Client: My target is dihydrofolate reductase from Neoptera, with this sequence: MVLKFNVIAAVCEGGGIGANGTLPWKLKNEMAYFTKMTSKLPPGTEGKRNVVIMGRKTWDSIPLKYRPLQNRINVVISSTMESNDNSKDVMVFRSLSSALSALEMPPYSDFCADVWLIGGAALYTESLELPSCHRLYITKILKKFDCDTFFPPIPNRFTTIKVEDVPEEKQTENGIDYEYKVYEAASSP

My starting minibinder is: MSDKEILAILILLYIIPKNFIILVIKRYGKEKAIKMFKKAYKHLRSKGVKPNPKNVKFVEEILK

Predicted complex (target, then binder):
């Protein structure tokens, strides 16, 4: 059985996702949406937590008081980082493939519900090429910002869908317009 | 290979936090938990996941 996972990102015009290790925008409601979507447990996963997978640079960008991200198992992809022996909510794997391979097996699968990949750019690029990548939750920020990191082109096998819990109307915050889009991978034959 | 050696390898290879291992042992008991982690390790090896190079010799001897 192959573990399916979702991707979530906020992407501005031109594909930008960050500048100098941080976000060039400040959108509280968009951050609340991120937290809601990545924390929401699927039916039938009593006693489990969702997983958020991130690269080391993304991990380092989270302020210390907010990390690990609450109510989710934080998985960091790093060849050099060591795990905190006193925390069950942080796991470190050397590669995305090793993390996904572990999470599909007991005992990991007994404690982990949905899996969300939350960045950065290198992991987004790797993840979009995987057949197990199920949905892309993309916030399209309708303004251009000076960015030095970018979201990869979305492969044609992903098409837009409507999801009940995702607002379809344009959002506005701090004078910035944005839209929530969900893409789903075509079924494999 | 002793149970302690198996757990040490799993920690070193995959950087599994001690508290996750304890949680698994609490739920399933030590003997079953070790078997589950050994099976997960074999699965990872079949997917091409390689052990930490600094500990390759130690790991290979334990898995014999």
């Amino acid at each position: 059985m192959v573990l399916k996972f979702n991707v979530i990102a906020a992407v501005c015009e031109g594909g930008g996702i960050g500048a100098n290790g941080t976000l060039p925008w400040k959108l509280k409601n968009e951050m609340a949406y991120f937290t809601k979507m990545t924390s929401k447990l699927p039916p039938g996963t009593e006693g489990k937590r969702n997983v958020v997978i991130m690269g080391r640079k993304t991990w380092d960008s989270i302020p210390l008081k907010y990390r690990p991200l609450q109510n989710r198992i934080n998985v960091v992809i790093s060849s050099t980082m060591e795990s905190n022996d006193n925390s069950k909510d942080v796991m470190v794997f050397r590669s995305l493939s090793s993390a996904l391979s572990a999470l599909e097996m007991p005992p990991y699968s007994d404690f982990c519900a949905d899996v969300w990949l939350i960045g950065g750019a290198a992991l987004y690029t790797e993840s979009l090429e995987l057949p197990s990548c199920h949905r892309l939750y993309i916030t399209k920020i309708l303004k251009k910002f000076d960015c030095d990191t970018f979201f990869p082109p979305i492969p044609n096998r992903f098409t837009t869908i409507k999801v009940e819990d995702v607002p379809e109307e344009k959002q506005t915050e701090n004078g910035i317009d944005y839209e929530y889009k969900v893409y789903e991978a075509a079924s494999s034959p | 290979m002793s149970d302690k050696e198996i757990l040490a390898i799993l920690i070193l290879l995959y950087i599994i936090p001690k508290n996750f291992i304890i949680l698994v042992i609490k739920r399933y008991g030590k003997e079953k938990a070790i078997k589950m982690f050994k099976k997960a390790y074999k699965h990872l090896r079949s997917k091409g996941v390689k052990p930490n190079p600094k500990n390759v010799k130690f790991v290979e001897e334990i898995l014999k």

Where do they meet?

Consultant: The structures and outcomes here are all computed, by comparing predicted interfaces, and none is measured. The binder's second and third helices cover a hydrophobic target patch formed by Met91, Ala102, Met105, Pro106, Pro107, Tyr108 and Phe111. Around it lie the target's polar Ser83, Arg94, Ser101, Glu104 and Asp110. Each candidate adds mutations to the best binder so far, which I call the template.

Client: Does the candidate with leucine in place of Phe20 retain less affinity than the starting design?

Consultant: Yes, it is predicted to retain far less. From the second helix, Phe20 reaches the target's Met91, Pro107, Tyr108 and Phe111. With leucine, the binder cannot be placed reliably, which suggests that the broad ring is needed to span this patch.

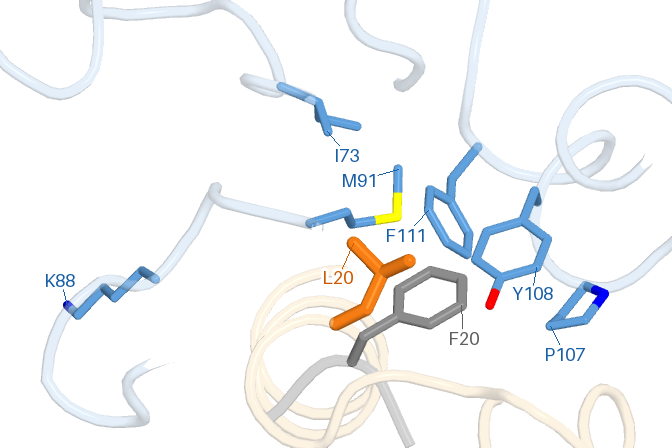
Leucine (orange) in place of Phe20 (gray), with target residues including Met91, Pro107, Tyr108 and Phe111 in blue. Each close-up shows one of several predicted models, with close polar atoms joined by dashes; the text follows the consensus of the predictions, so the two can differ.

Client: What do leucine in place of Ala40 and aspartate in place of Asn55 do to affinity?

Consultant: They raise predicted affinity, and both enter the template. On the third helix, alanine only grazes the patch, whereas leucine rests against the target's Ala102, Met105 and Tyr108, plausibly filling spare room. Asp55, on the fourth helix, gains a faint contact with target Arg94. The binder's His43 also gains a hydrogen bond to target Ser101, and its Lys47 a salt bridge to target Glu104. Neither mutation can be credited alone.

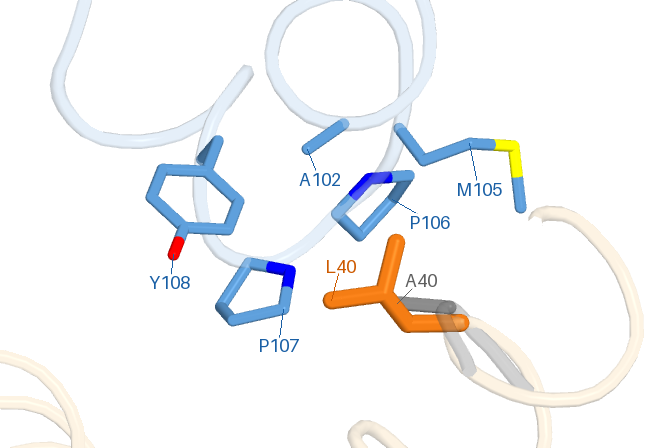
Leucine in place of Ala40, with target Ala102, Met105 and Tyr108.

Client: Identify the impact of isoleucine in place of His43 on binding strength.

Consultant: Predicted binding strength decreases. This third-helix histidine lies against target Met105 and hydrogen bonds to the target's Glu104 and Ser101 backbone. Isoleucine's side chain cannot make those bonds, a likely cost, though the candidate's placement is too uncertain to show its contacts.

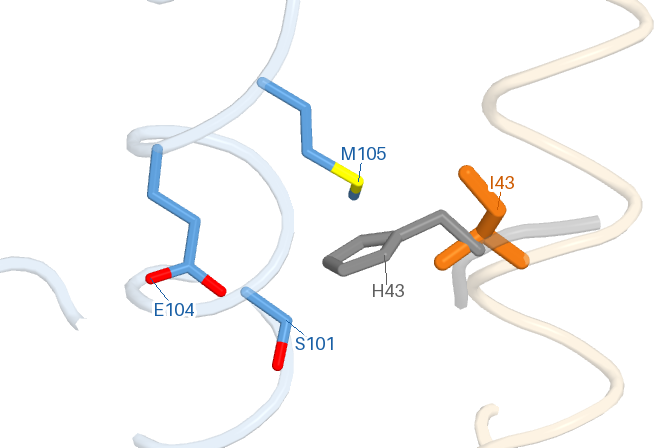
Isoleucine in place of His43, with target Ser101, Glu104 and Met105.

Client: With phenylalanine in place of Ile16 and valine in place of Phe20, does the binder retain less affinity?

Consultant: Yes, it is expected to retain less. Phe16, in the loop after the first helix, still meets target Tyr108, but Val20 keeps only Phe111 of its target partners. The binder's Leu23 and Arg27 also lose Phe111. The smaller side chain at 20 is the likelier cause, given the leucine result.

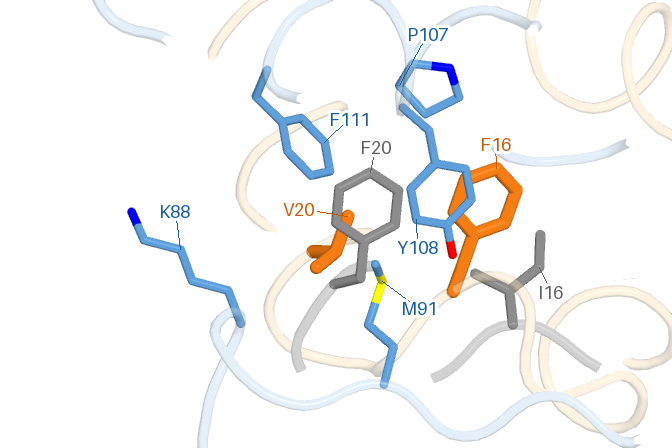
Phenylalanine in place of Ile16 and valine in place of Phe20, with target Met91, Tyr108 and Phe111.

Client: What happens with valine in place of Ile16 and lysine in place of Val24?

Consultant: Modelled affinity falls. The shorter Val16 only brushes target Tyr108, while Lys24, on the second helix, keeps valine's contact with target Pro107. The binder's Phe20 and Leu23 lose target Met91 and Phe111, respectively, so looser hydrophobic packing may be responsible.

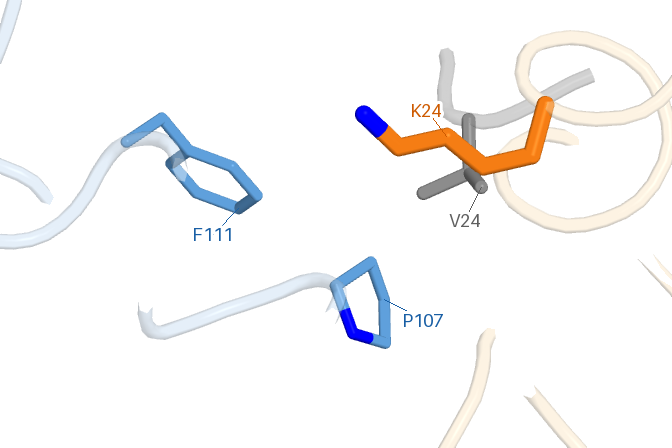
Lysine in place of Val24, with target Pro107 and Phe111.

Client: How do phenylalanine in place of Arg27 and histidine in place of Asn52 affect binding strength?

Consultant: It is predicted to stay about the same, so the template stands. Position 27, on the second helix, still leans on target Phe111, and loop position 52 on target Arg94. Both replacements apparently do the old job without adding to it.

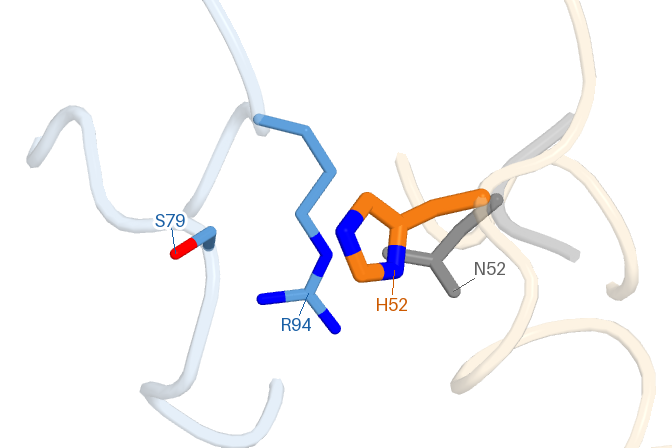
Histidine in place of Asn52, with target Ser79 and Arg94.

Client: Is affinity lower with valine in place of Leu44 and tyrosine in place of Lys47?

Consultant: Yes, computed affinity is lower. In the template's third helix, Leu44 covers target Ser101 and Ala102, and Lys47 pairs with target Glu104. No dependable arrangement emerges for the candidate. Valine's shorter reach and the missing positive charge could each contribute.

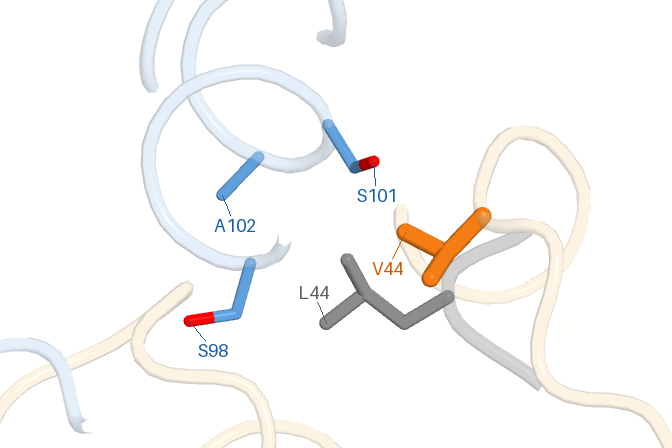
Valine in place of Leu44, laid onto the template's pose, with target Ser98, Ser101 and Ala102.

Client: What do arginine in place of Lys18 and phenylalanine in place of His43 do to affinity?

Consultant: They lower it in the prediction. Position 18, early in the second helix, loses target Asp85. Phe43 sits against target Ser101, Glu104 and Met105 without histidine's hydrogen bonds, and the binder's Lys47 loses its salt bridge. As with isoleucine, a nonpolar side chain at 43 seems a poor match for this polar edge.

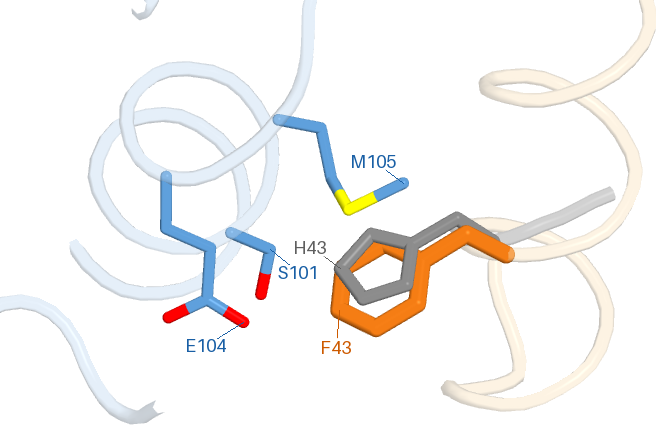
Phenylalanine in place of His43, with target Ser101, Glu104 and Met105.

Client: Tell me the impact of phenylalanine in place of Leu40.

Consultant: Predicted binding strength decreases. The ring keeps leucine's partners and adds target Pro107, but the binder's Phe20 loses target Met91 and its Lys47 loses target Ser101. The extra bulk may unsettle the surrounding interface, so a local gain in contact can mislead.

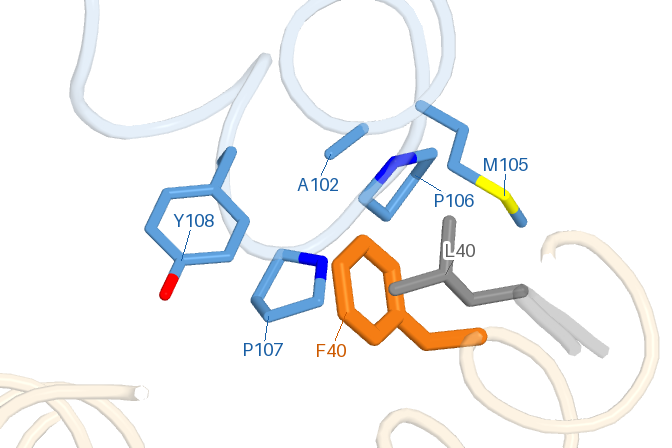
Phenylalanine in place of Leu40, with target Ala102, Met105, Pro107 and Tyr108.

Client: Does a candidate with lysine in place of Leu23 and leucine in place of Phe37 retain less affinity?

Consultant: No, it is predicted to retain about the same, and the template is unchanged. Lys23, on the second helix, stays against target Phe111 and adds a salt bridge to target Asp89. Leu37, on the third, still meets target Pro107. The bridge brings no evident net gain, perhaps because pairing charges costs them favorable contact with water.

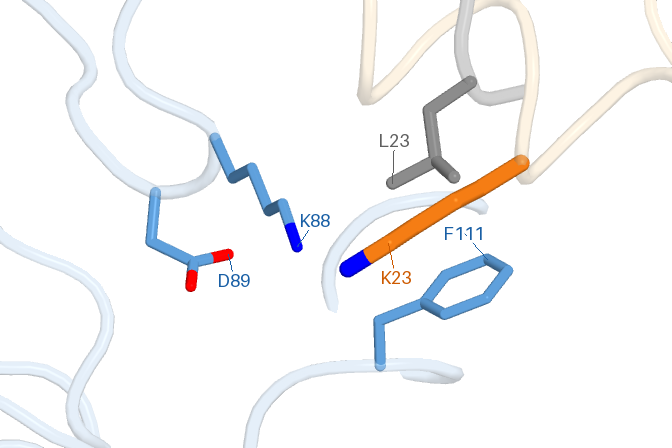
Lysine in place of Leu23, with target Lys88, Asp89 and Phe111.

Client: What do tryptophan in place of Phe37 and proline in place of Val49 do?

Consultant: They reduce modelled affinity. Trp37 keeps target Pro107, but Pro49, in the loop after the third helix, loses target Ser98. The binder's His43 loses its hydrogen bonds too, while its Tyr14 gains contacts with target Met81 and Glu82. Proline might distort the loop, but the mutations' effects cannot be separated.

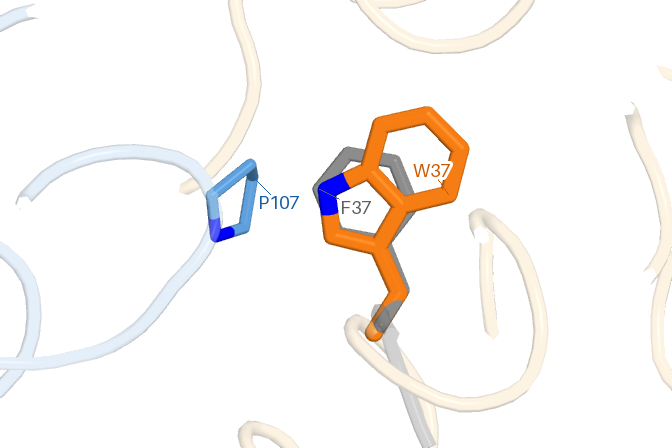
Tryptophan in place of Phe37, with target Pro107.

Client: How does binding strength respond to leucine in place of Met36 and tyrosine in place of Lys39?

Consultant: It is predicted to drop sharply. On the template's third helix, Met36 lies across target Pro106 and Pro107, while Lys39 skims target Met105. The candidate has no trustworthy placement, so its contacts cannot reveal which mutation matters.

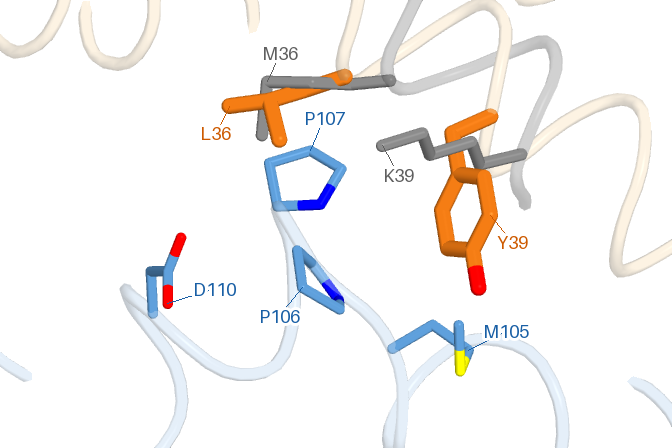
Leucine in place of Met36 and tyrosine in place of Lys39, with target Met105, Pro106 and Pro107.

Client: With leucine in place of Ile6 and glutamate in place of Pro53, is less affinity retained?

Consultant: No, the candidate is predicted to hold more, and it becomes the template. Neither position makes lasting contact with the target before or after, so contacts don't explain this. They lie in the first and fourth helices, where these helix-friendly replacements might steady the fold.

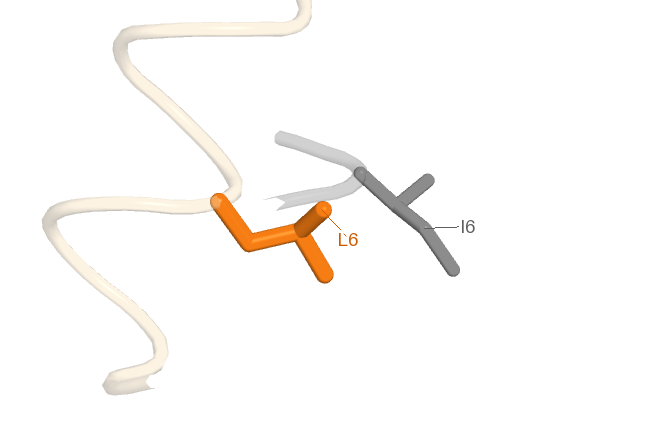
Leucine in place of Ile6, with the old binder laid onto the new pose and no target residue near enough to draw.

Client: What does methionine in place of Ile16 do to affinity?

Consultant: It raises predicted affinity greatly and joins the template. In the preceding template, Ile16 only grazes target Ser83 and Tyr108, whereas methionine settles against Tyr108. Its longer, flexible side chain probably reaches the ring more easily, and sulfur often interacts well with aromatic rings.

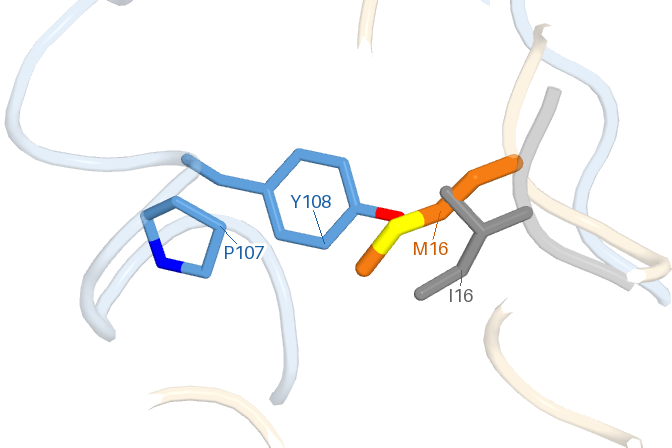
Methionine in place of Ile16, with target Pro107 and Tyr108.

Client: Identify the impact of phenylalanine in place of Leu40 together with aspartate in place of Asn52.

Consultant: Computed binding strength decreases steeply. Phe40 again adds target Pro107, but the binder's His43 and Lys47 lose their packing against target Ser101, and position 52 lets go of target Arg94. A new backbone hydrogen bond from binder Ile15 to target Tyr108 does not compensate. Phe40 is already unfavorable alone, and Asp52 may add to the cost.

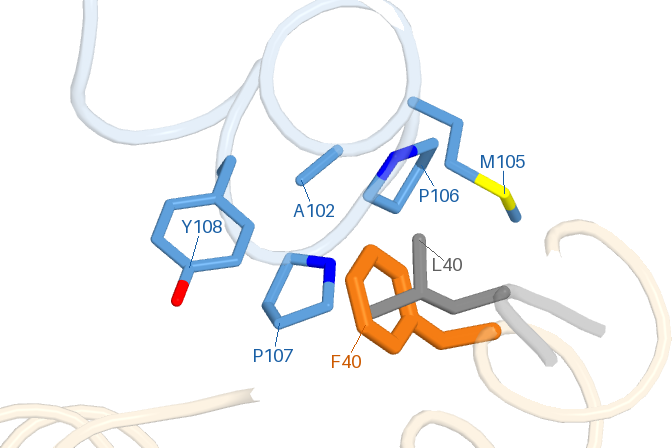
Phenylalanine in place of Leu40, with target Ala102, Met105, Pro107 and Tyr108.

Client: Does the binder retain less affinity with glutamate in place of Lys18 and aspartate in place of Asn52?

Consultant: Yes, far less is predicted. Position 18 trades a glancing contact with target Asp85 for one with target Lys88. Here Asp52 forms a salt bridge with target Arg94, while binder His43 loses its packing against target Ser101. These contacts do not readily explain so large a loss.

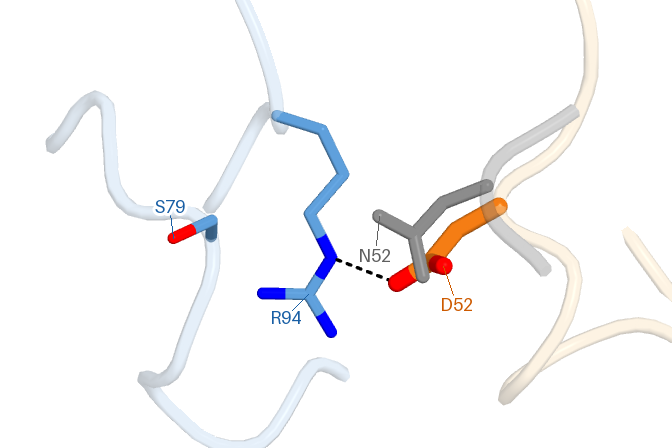
Aspartate in place of Asn52, with target Ser79 and Arg94.

Client: What do glycine in place of Ile15 and valine in place of Met16 do?

Consultant: They lower expected affinity greatly. Position 15, ending the first helix, stays in light contact with target Ser83 and Val92. Val16 scarcely reaches target Tyr108, and binder Asn52 loses target Arg94. Giving up methionine's packing probably matters, and glycine may also loosen the helix.

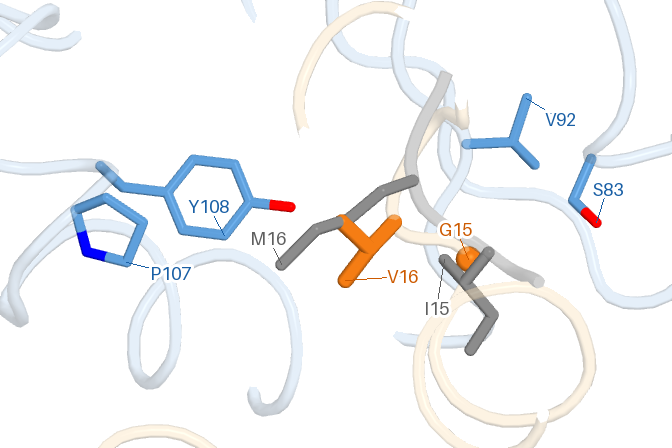
Glycine in place of Ile15 and valine in place of Met16, with target Ser83, Val92 and Tyr108.

Client: What is the impact of glycine in place of Lys39?

Consultant: Predicted binding strength falls a long way. Either residue only skims target Met105, so contacts offer no explanation. Glycine, like the earlier tyrosine, removes a positive charge and favors helices less than lysine does, which might weaken the third helix.

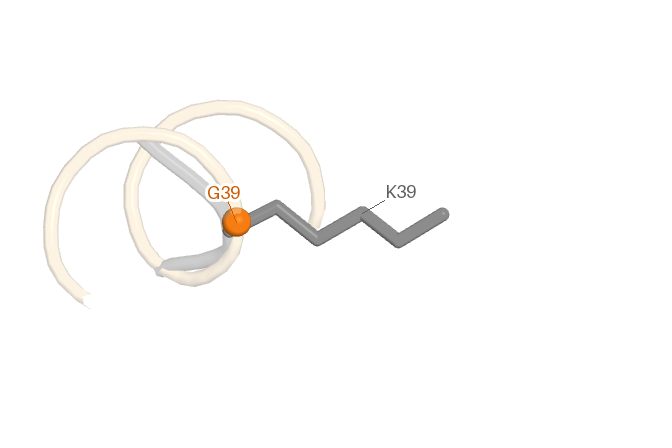
Glycine in place of Lys39, with no target residue near enough to draw.

Client: Which design comes out best overall?

Consultant: The template carrying Leu6, Met16, Leu40, Glu53 and Asp55. It is predicted to bind far better than the starting design, with a confidently modelled interface. Its sequence is: MSDKELLAILILLYIMPKNFIILVIKRYGKEKAIKMFKKLYKHLRSKGVKPNEKDVKFVEEILK

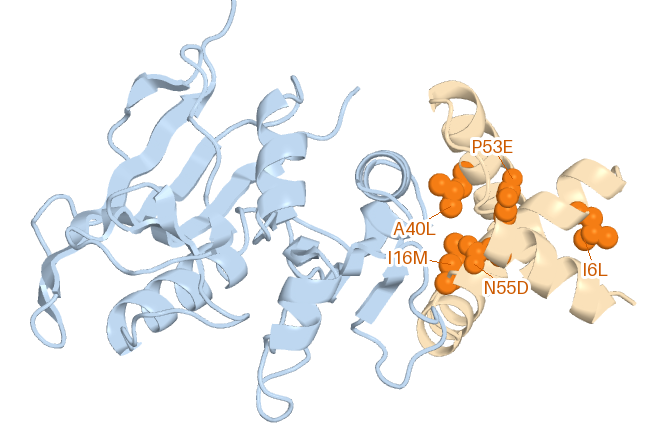
The final complex, with the target pale blue, the binder pale orange and side chains that differ from the start as orange spheres.

Client: So what does this target want from a binder?

Consultant: The predictions favor well-fitted hydrophobic side chains around the target's Pro107, Tyr108 and Phe111. On the binder, that means an aromatic ring at 20, a flexible methionine at 16 and a medium-sized leucine at 40, supported by Val24, Met36 and Leu44. At the polar rim, they favor binder His43 hydrogen bonding to target Ser101 and Glu104, with binder Lys47 pairing with that glutamate. The best design also sets its Asn52 against target Arg94, with which its Asp55 now forms a salt bridge. Binder positions 23, 27 and 37 appear to tolerate some replacements that preserve their packing.

The predictions argue against shrinking binder positions 16 or 20, putting a bulky ring at 40, making 43 nonpolar or placing glycine at 39. Aspartate at 52 is suspect too, though it appears only alongside other mutations. An added contact or salt bridge is no guarantee of improvement, and residues that hardly meet the target can still matter, possibly by holding the helices in shape.